# Fitting a minibinder to a McjB C-terminal domain protein

A binder that covers an exposed strand and its neighboring loops must replace the hydrogen bonds their polar groups make with water, while fitting the nonpolar side chains among them. That is the problem posed by this site on a Hyphomicrobiales protein containing a microcin J25-processing protein McjB C-terminal domain. All structures and binding effects here are computed, and none is measured.

Target sequence: MLDKLLATGVPEEWRHGRCYPMASALSDLLSLPVVTLTVSTRSDHSPTGWREHVVHAWVRSPDGEGFDAGGFFDESGVQTTFLANTGTIWRNARVIEHADSAALFSHLVECFPEAMDPTHRLHFDILCQQASEVAQEHLVHLAMPALTPA

Starting minibinder, 91 residues: MEIYISTFEISEEEFDANFGEGEVTIESLLRYFGLDDPEIRERVRSVGENPRNGNIIINFFLRPPDSPEEEEELRRRFEEAGGRFTRRRRR

Predicted structure:
């Protein structure tokens, strides 16, 4: 009862707070590039008052659609979907393609250097394994024509 | 499904002169454009700032108006301030 489910049957957190591990797992499972919506956002911990932040991460289908824990979506609406309700100021929004899950992680480290801490890395890897299990159960059959009648 | 945006464009020079480091807030941006009424502030859900060709594009994302009359008033307020008021449909 703690988590709401998306239409795909996946808990909502995999599209929000755990979207990075899910994008990593989907990229690995489907051999698709990862895409991030990346902005600069306000930070009291930055000398400029701004830091890089990945707002959302997903994989891109060969047809150019986005795919995440909620299924397929039109990438042209991604800013309004994920940035219209932040309650804050953001700047320099960019949609960036990363070749694979390793490239995504490098981008995350650039945005959040503390992610290089071994404890944080281990936790990320655990979440990626959990994301892989969730994706295999609920998502992979939606994304690929490889659904084979048994 | 409707998205309400008010868009402003000012030069990077003008932006820097008015908003130096650490002074950019939703409130200060609204004040700069003469839109610092509590009713306007309450409707602002997000603000985006994107550089473009030596300018800064500032987008105020607004909560949908509750009526056509409110939409018309918001459009008037933002357009008089120099912005472009846009309603877009998604799908």
């Amino acid at each position: 009862m703690l988590d709401k489910l998306l239409a795909t049957g996946v808990p909502e957190e995999w599209r929000h707070g755990r979207c990075y591990p899910m994008a990593s797992a989907l990229s690995d499972l489907l051999s698709l590039p990862v895409v991030t919506l990346t902005v600069s956002t306000r930070s009291d911990h930055s000398p400029t008052g701004w830091r890089e932040h990945v707002v959302h991460a997903w994989v891109r289908s060969p047809d150019g659609e986005g795919f995440d824990a909620g299924g397929f979506f039109d990438e042209s609406g991604v800013q309004t979907t994920f940035l219209a309700n932040t309650g804050t100021i953001w700047r320099n929004a960019r949609v960036i393609e990363h070749a694979d899950s390793a490239a995504l992680f490098s981008h995350l480290v650039e945005c959040f250097p503390e992610a290089m801490d071994p404890t944080h890395r281990l936790h990320f890897d655990i979440l990626c394994q959990q994301a892989s299990e969730v994706a295999q159960e609920h998502l992979v059959h939606l994304a690929m024509p490889a659904l084979t009648p048994a | 499904m409707e998205i309400y945006i008010s868009t402003f464009e000012i030069s990077e020079e003008e932006f820097d002169a008015n908003f130096g480091e650490g002074e950019v807030t939703i409130e200060s941006l609204l004040r700069y454009f003469g839109l610092d009424d509590p009713e306007i502030r309450e409707r602002v859900r997000s603000v985006g700032e994107n550089p473009r060709n030596g300018n800064i594009i500032i987008n105020f994302f607004l909560r949908p108006p509750d009526s056509p009359e409110e939409e018309e008033e918001l459009r008037r307020r933002f357009e008089e301030a120099g912005g472009r008021f846009t309603r877009r449909r998604r799908r």

The binder's second strand pairs with the target strand around Trp90. Each step alters the parent, the best design so far, and is compared with it.

## Step 1: Leucine in place of Phe15, phenylalanine in place of Leu29, histidine in place of Gly48

Binder Phe15 grazes target Arg91, helical Leu29 rests on target Ile89, and strand residue Gly48 lies near target Trp90. Predicted affinity decreases sharply. No reliable complex emerges; either new ring might crowd the interface, but the substitutions cannot be separated.

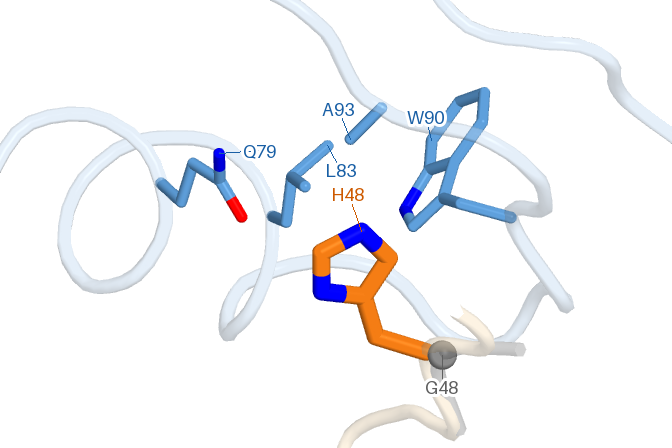
Histidine in place of Gly48 near target Leu83 and Trp90, with the old residue gray, the new orange and the target's residues blue. In every panel, a dashed line is a polar contact in that particular model; a bond that most other predictions lack is treated as absent in the text.

## Step 2: Leucine in place of Ile3, asparagine in place of Thr25, proline in place of Glu49

Binder Ile3, on the first strand, contacts target Thr80, and loop residue Thr25 skims target Ile89. Binder Glu49 forms a salt bridge with target Arg91 and backbone hydrogen bonds with target Trp90 and Asn92. The combination is predicted to be very damaging, leaving no dependable binding arrangement. Proline is a plausible cause, since it lacks both the charge and the backbone NH.

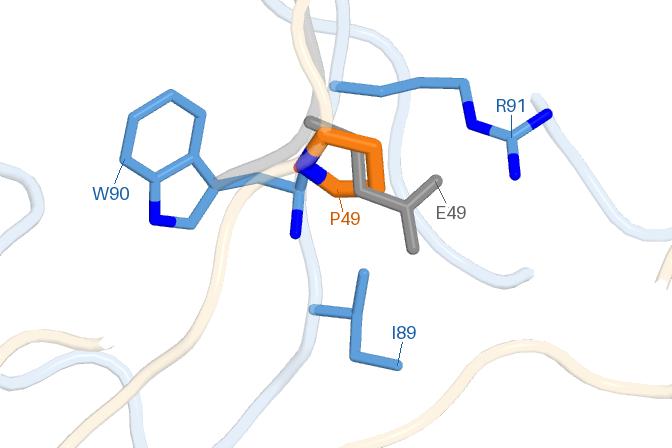
Proline in place of Glu49, overlaid on the parent's pose, with target Ile89, Trp90 and Arg91.

## Step 3: Leucine in place of Ser46

On the pairing strand, binder Ser46 hydrogen-bonds to target Thr86, Trp90 and the Leu83 backbone. The substitution is predicted to destabilize the complex severely. The binder finds no convincing position, probably because leucine is too large for this turn of the target.

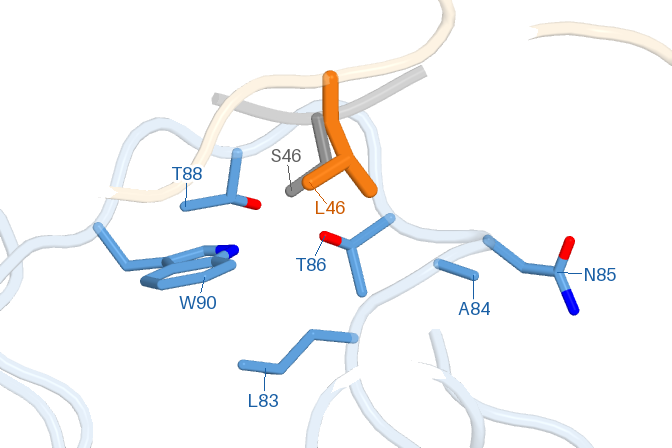
Leucine in place of Ser46, with target Leu83, Thr86 and Trp90.

## Step 4: Lysine in place of Arg45, phenylalanine in place of Gly48, leucine in place of Asn50

Binder Arg45 lies against target Asn85 and pairs with target Gly87, Gly48 hardly reaches target Trp90, and Asn50 hydrogen-bonds to the backbone of target Asn92 and Ala93. The predicted effect is strongly negative, and the placement becomes uncertain. Leucine cannot make asparagine's side-chain bonds, and phenylalanine may not fit.

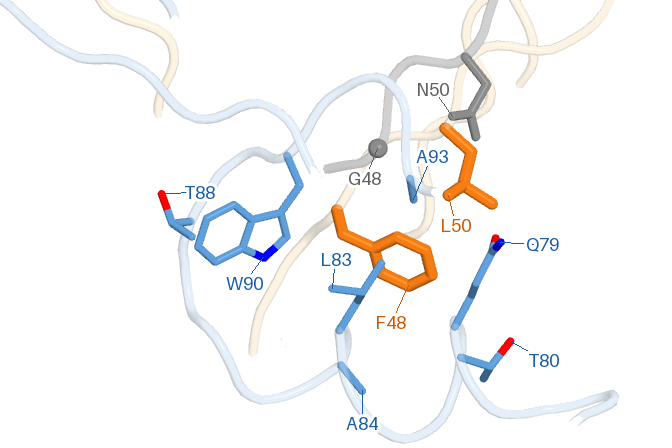
Leucine in place of Asn50 and phenylalanine in place of Gly48, with target Leu83, Trp90 and Ala93.

## Step 5: Glutamate in place of Asn59

Binder Asn59, on the third strand, has no consistent target contact. Predicted affinity increases, and this variant becomes the parent. Glu59 only brushes target Trp90, while binder Ile3 gains contact with target Ala84 and Glu49 loses its backbone bond to target Asn92. These shifts do not clearly explain the gain.

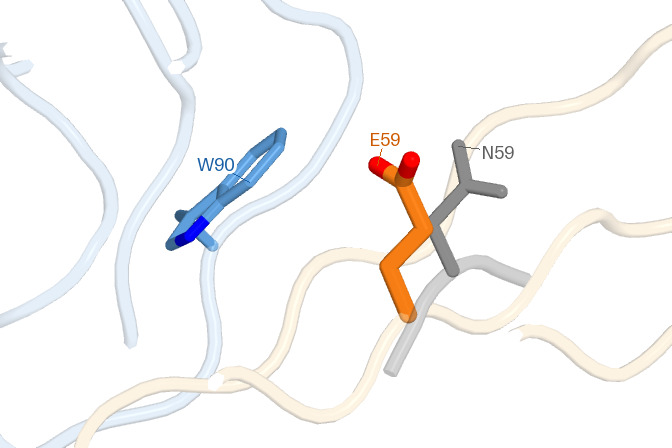
Glutamate in place of Asn59, with target Trp90.

## Step 6: Glutamate in place of Ile3

Binder Ile3 now lies against target Thr80 and Ala84. The substitution is predicted to be harmful. Glu3 keeps only the Thr80 contact, suggesting that a carboxylate suits these methyl-bearing residues less well than a hydrocarbon does.

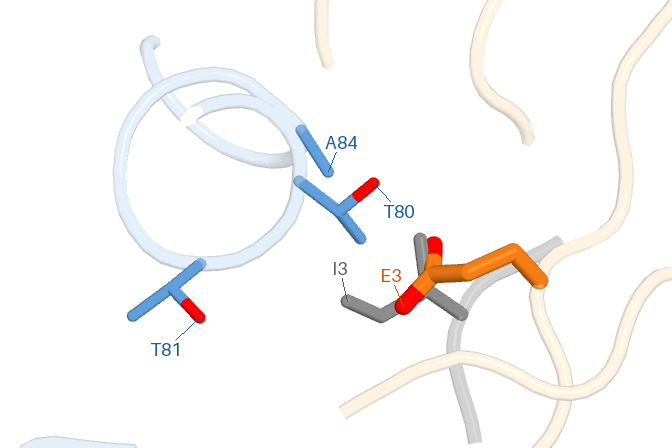
Glutamate in place of Ile3, with target Thr80 and Ala84.

## Step 7: Tyrosine in place of Val47, threonine in place of Asn50, alanine in place of Arg75

Binder Val47 pairs with target Thr88 and Trp90 and touches target Ile89. Binder Asn50 bonds to the target Asn92 backbone, while helical Arg75 has no lasting target contact. Predicted affinity falls steeply, with no trustworthy complex. Tyrosine's bulk or threonine's shorter reach could disturb the strand pairing.

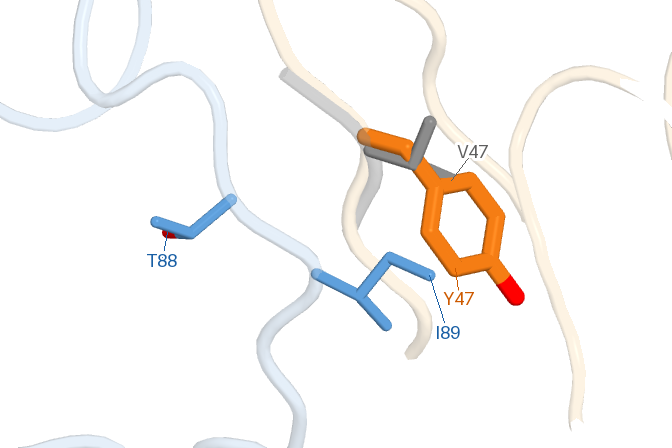
Tyrosine in place of Val47, with target Thr88 and Ile89.

## Step 8: Leucine in place of Ser46

In the Glu59 parent, binder Ser46 retains its hydrogen bonds and nestles against target Ala84, Asn85 and Thr86. Leucine is again predicted to be highly damaging. No well-defined complex forms, consistent with a cramped position in both parents.

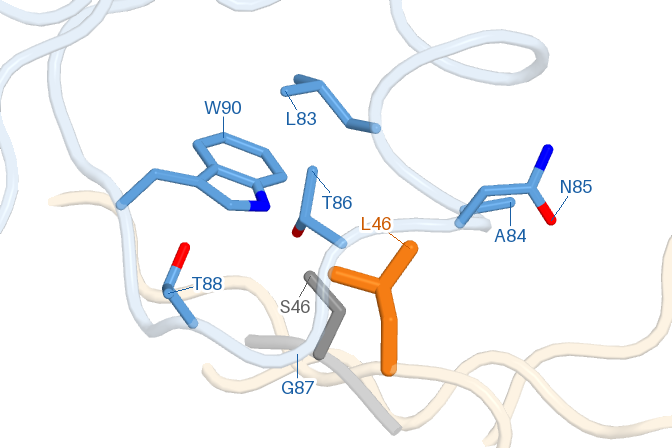
Leucine in place of Ser46, with target Leu83 through Thr88 and Trp90.

## Step 9: Arginine in place of Ile3, isoleucine in place of Leu29, alanine in place of Arg45

Binder Ile3 covers target Thr80 and Ala84, Leu29 grazes target Ile89, and Arg45 touches target Asn85 while pairing with target Thr86 and Gly87. The predicted effect is negative. All three replacements keep these contacts, although binder Val47 loses its hold on target Ile89. A charge at position 3 may again be unfavorable, but it is not isolated here.

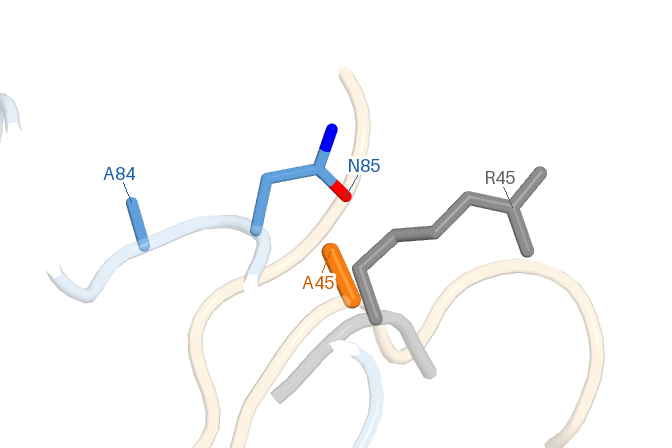
Alanine in place of Arg45, with target Ala84 and Asn85.

## Step 10: Isoleucine in place of Val24, isoleucine in place of Val47, arginine in place of Phe61

Binder loop residue Val24 skirts target Arg42 and Ile89, Val47 pairs with the target strand, and third-strand Phe61 rests on target Ala84 and Trp90. The set is predicted to destabilize the complex greatly. No credible arrangement remains, perhaps because arginine brings charge into a nonpolar contact.

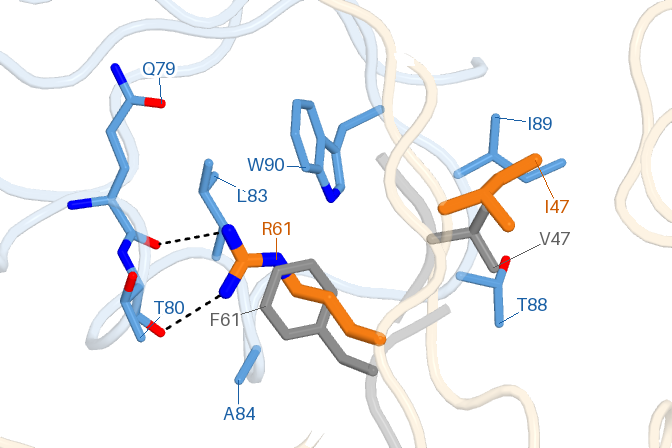
Isoleucine in place of Val47 and arginine in place of Phe61, with target Ala84, Ile89 and Trp90.

## Step 11: Tyrosine in place of Phe15, threonine in place of Arg45, leucine in place of Gly48

Binder Phe15, in the first helix, has no persistent target contact here. Binder Arg45 adjoins target Asn85, and Gly48 scarcely meets target Trp90. Together the substitutions are predicted to stabilize the complex, and all three carry forward.

Tyr15 hydrogen-bonds to target Arg91, and Thr45 to target Asn85 and the Ala84 backbone. Leu48 fits against target Leu83, Trp90 and Ala93, apparently filling space that glycine leaves empty. Its flexibility may suit this hollow better than the rings of steps 1 and 4, although none of these substitutions is tested alone.

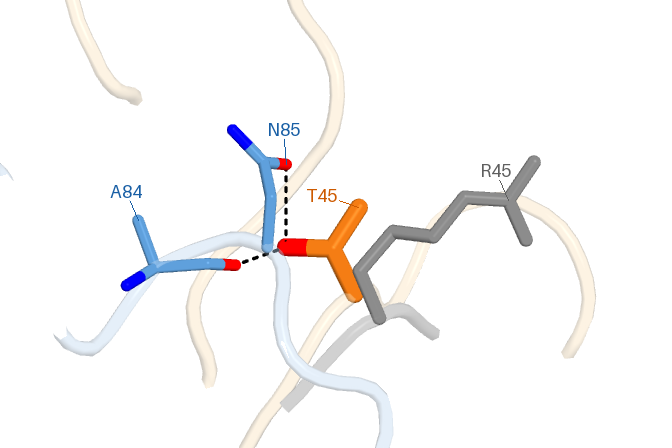
Threonine in place of Arg45, with target Ala84 and Asn85.

## Step 12: Alanine in place of Ser46

Binder Ser46 now hydrogen-bonds to the backbone of target Leu83 and Ala84. The substitution is predicted to be tolerated, with about the same result, and the parent keeps serine. Alanine loses both bonds but still touches target Ala84. Given the leucine results, small size appears to matter more than the hydroxyl.

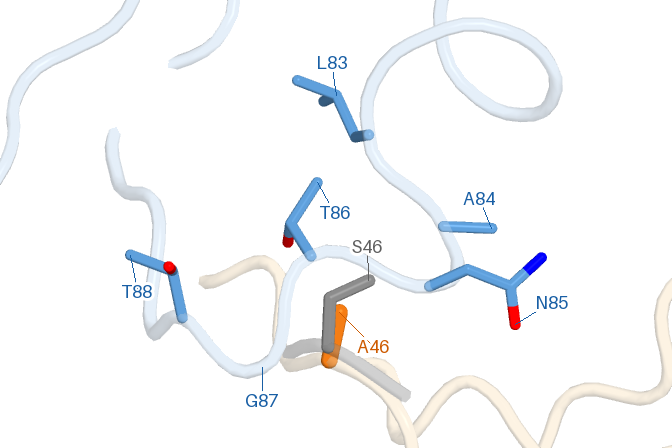
Alanine in place of Ser46, with target Leu83, Ala84 and Asn85.

## Step 13: Asparagine in place of Phe61

Binder Phe61 leans on target Ala84. Predicted affinity decreases greatly. Asn61 makes no regular target contact, suggesting that this position needs a large nonpolar group, which also fits the arginine result in step 10.

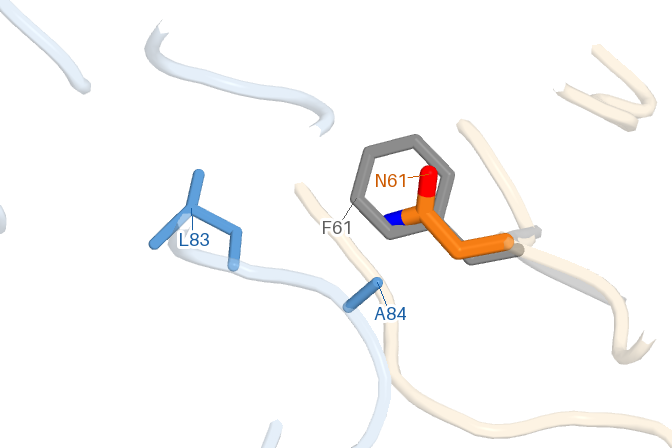
Asparagine in place of Phe61, with target Leu83 and Ala84.

## Step 14: Valine in place of Ile5

Binder Ile5, on the first strand, just reaches target Thr80. The substitution is predicted to be advantageous, and valine joins the parent. Val5 has no sustained target contact, and binder Tyr15 loses its bond to target Arg91, so the contacts leave this improvement unexplained.

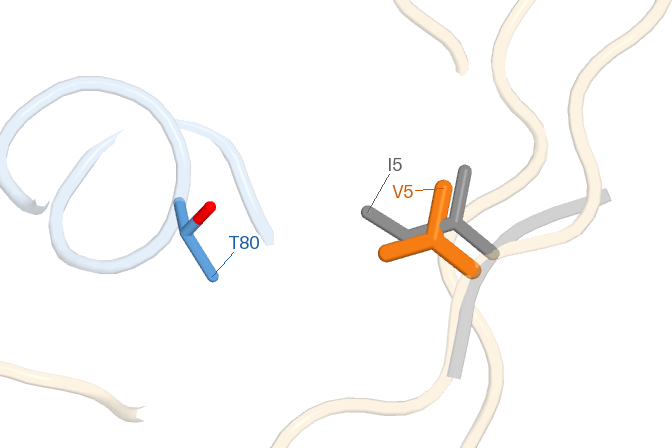
Valine in place of Ile5, with target Thr80.

## Step 15: Glutamate in place of Ile3, threonine in place of Pro51, aspartate in place of Glu70

Binder Ile3 contacts target Thr80 and Ala84, Pro51 on the pairing strand rests against target Asn92, and helical Glu70 makes no stable target contact. The predicted effect is strongly negative. Glu3 hydrogen-bonds to target Thr80 and Thr51 to target Asn92, but both positions lose their packing. The new bonds may not repay that loss.

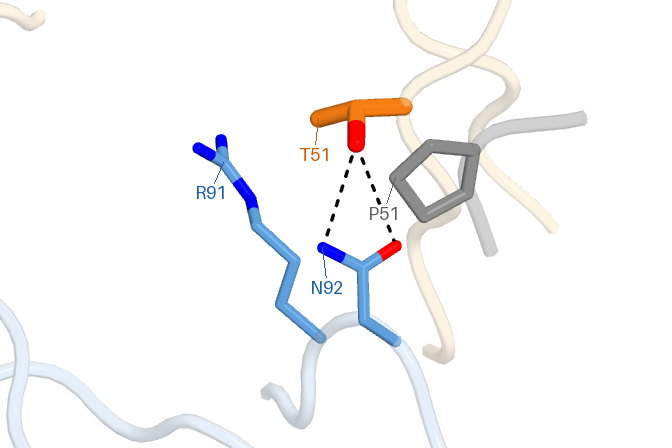
Threonine in place of Pro51, with target Arg91 and Asn92.

## Step 16: Glutamate in place of Ile3

Binder Ile3 spans target Thr80 and Ala84. Alone, this substitution is predicted to be very harmful. Glu3 touches and hydrogen-bonds to target Thr80 but leaves Ala84, and binder Arg91 loses its contacts with target Asp68 and Phe73. As in step 6, nonpolar coverage seems more valuable than a carboxylate.

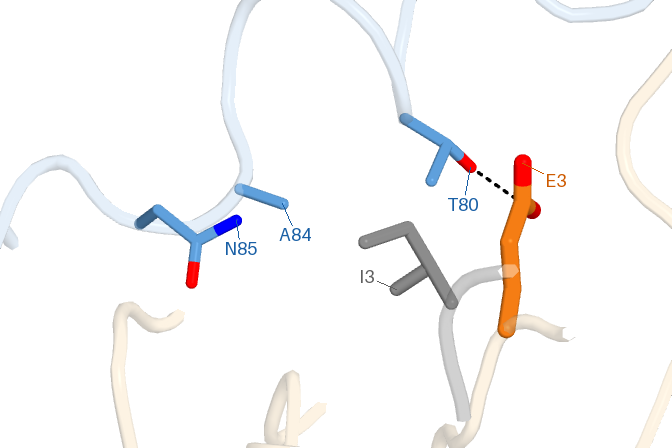
Glutamate in place of Ile3, with target Thr80, Ala84 and Asn85.

## Step 17: Threonine in place of Pro51

Binder Pro51 sits against target Asn92. Predicted affinity drops sharply. Thr51 trades that packing for a backbone hydrogen bond, and bonds from binder Thr45 and Ser46 shift from the target Asn85 backbone to that of Ala84. Proline's rigid ring may help hold the strand in position.

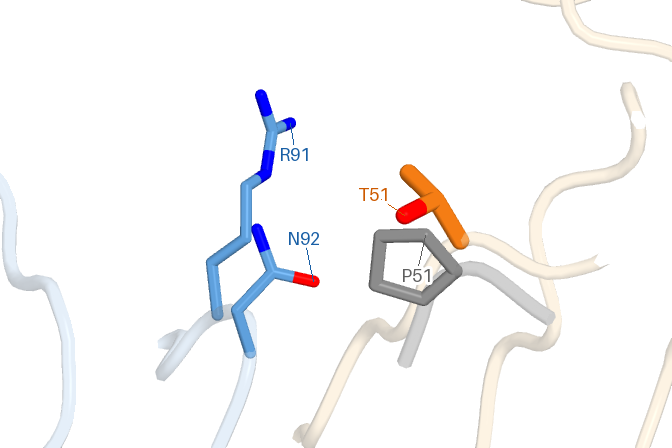
Threonine in place of Pro51, with target Arg91 and Asn92.

## The resulting design

The best design comes from step 14 and carries Val5, Tyr15, Thr45, Leu48 and Glu59. Its interface is confidently modelled, and its predicted binding is far better than that of the start.

Final sequence: MEIYVSTFEISEEEYDANFGEGEVTIESLLRYFGLDDPEIRERVTSVLENPRNGNIIIEFFLRPPDSPEEEEELRRRFEEAGGRFTRRRRR

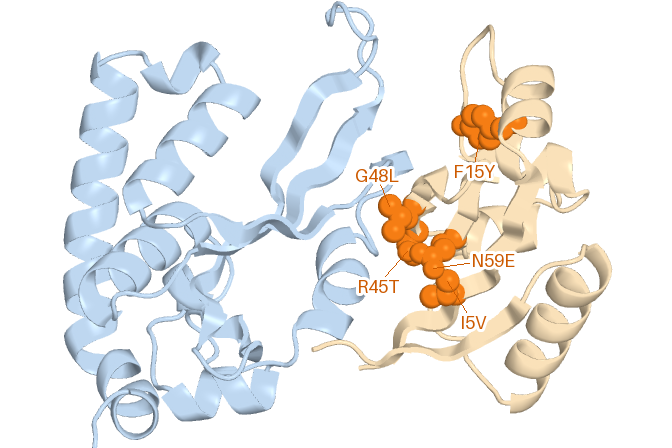
The whole final complex, with the target pale blue, the binder pale orange and side chains that differ from the start as orange spheres.

## What the target wants

The predictions favor a binder strand, residues 45 to 51, whose backbone pairs with the target from Thr86 to Asn92. Along it, they favor a small residue at 46, serine or alanine, and proline at 51. With evidence only from combined substitutions, they also favor Thr45 beside target Asn85, compact Val47 against target Ile89, Leu48 against target Leu83 and Trp90, acidic Glu49 near target Arg42 and Arg91, and an Asn50 amide reaching the target backbone.

Beside the strand, they favor nonpolar Ile3 and Phe61 over target Ala84. Val5 and Glu59 are also preferred, for unclear reasons.

The predictions argue against bulk at binder position 46, charge at 3, a polar group at 61 and threonine at 51. More tentatively, they disfavor aromatic rings at 47 or 48 and proline at 49.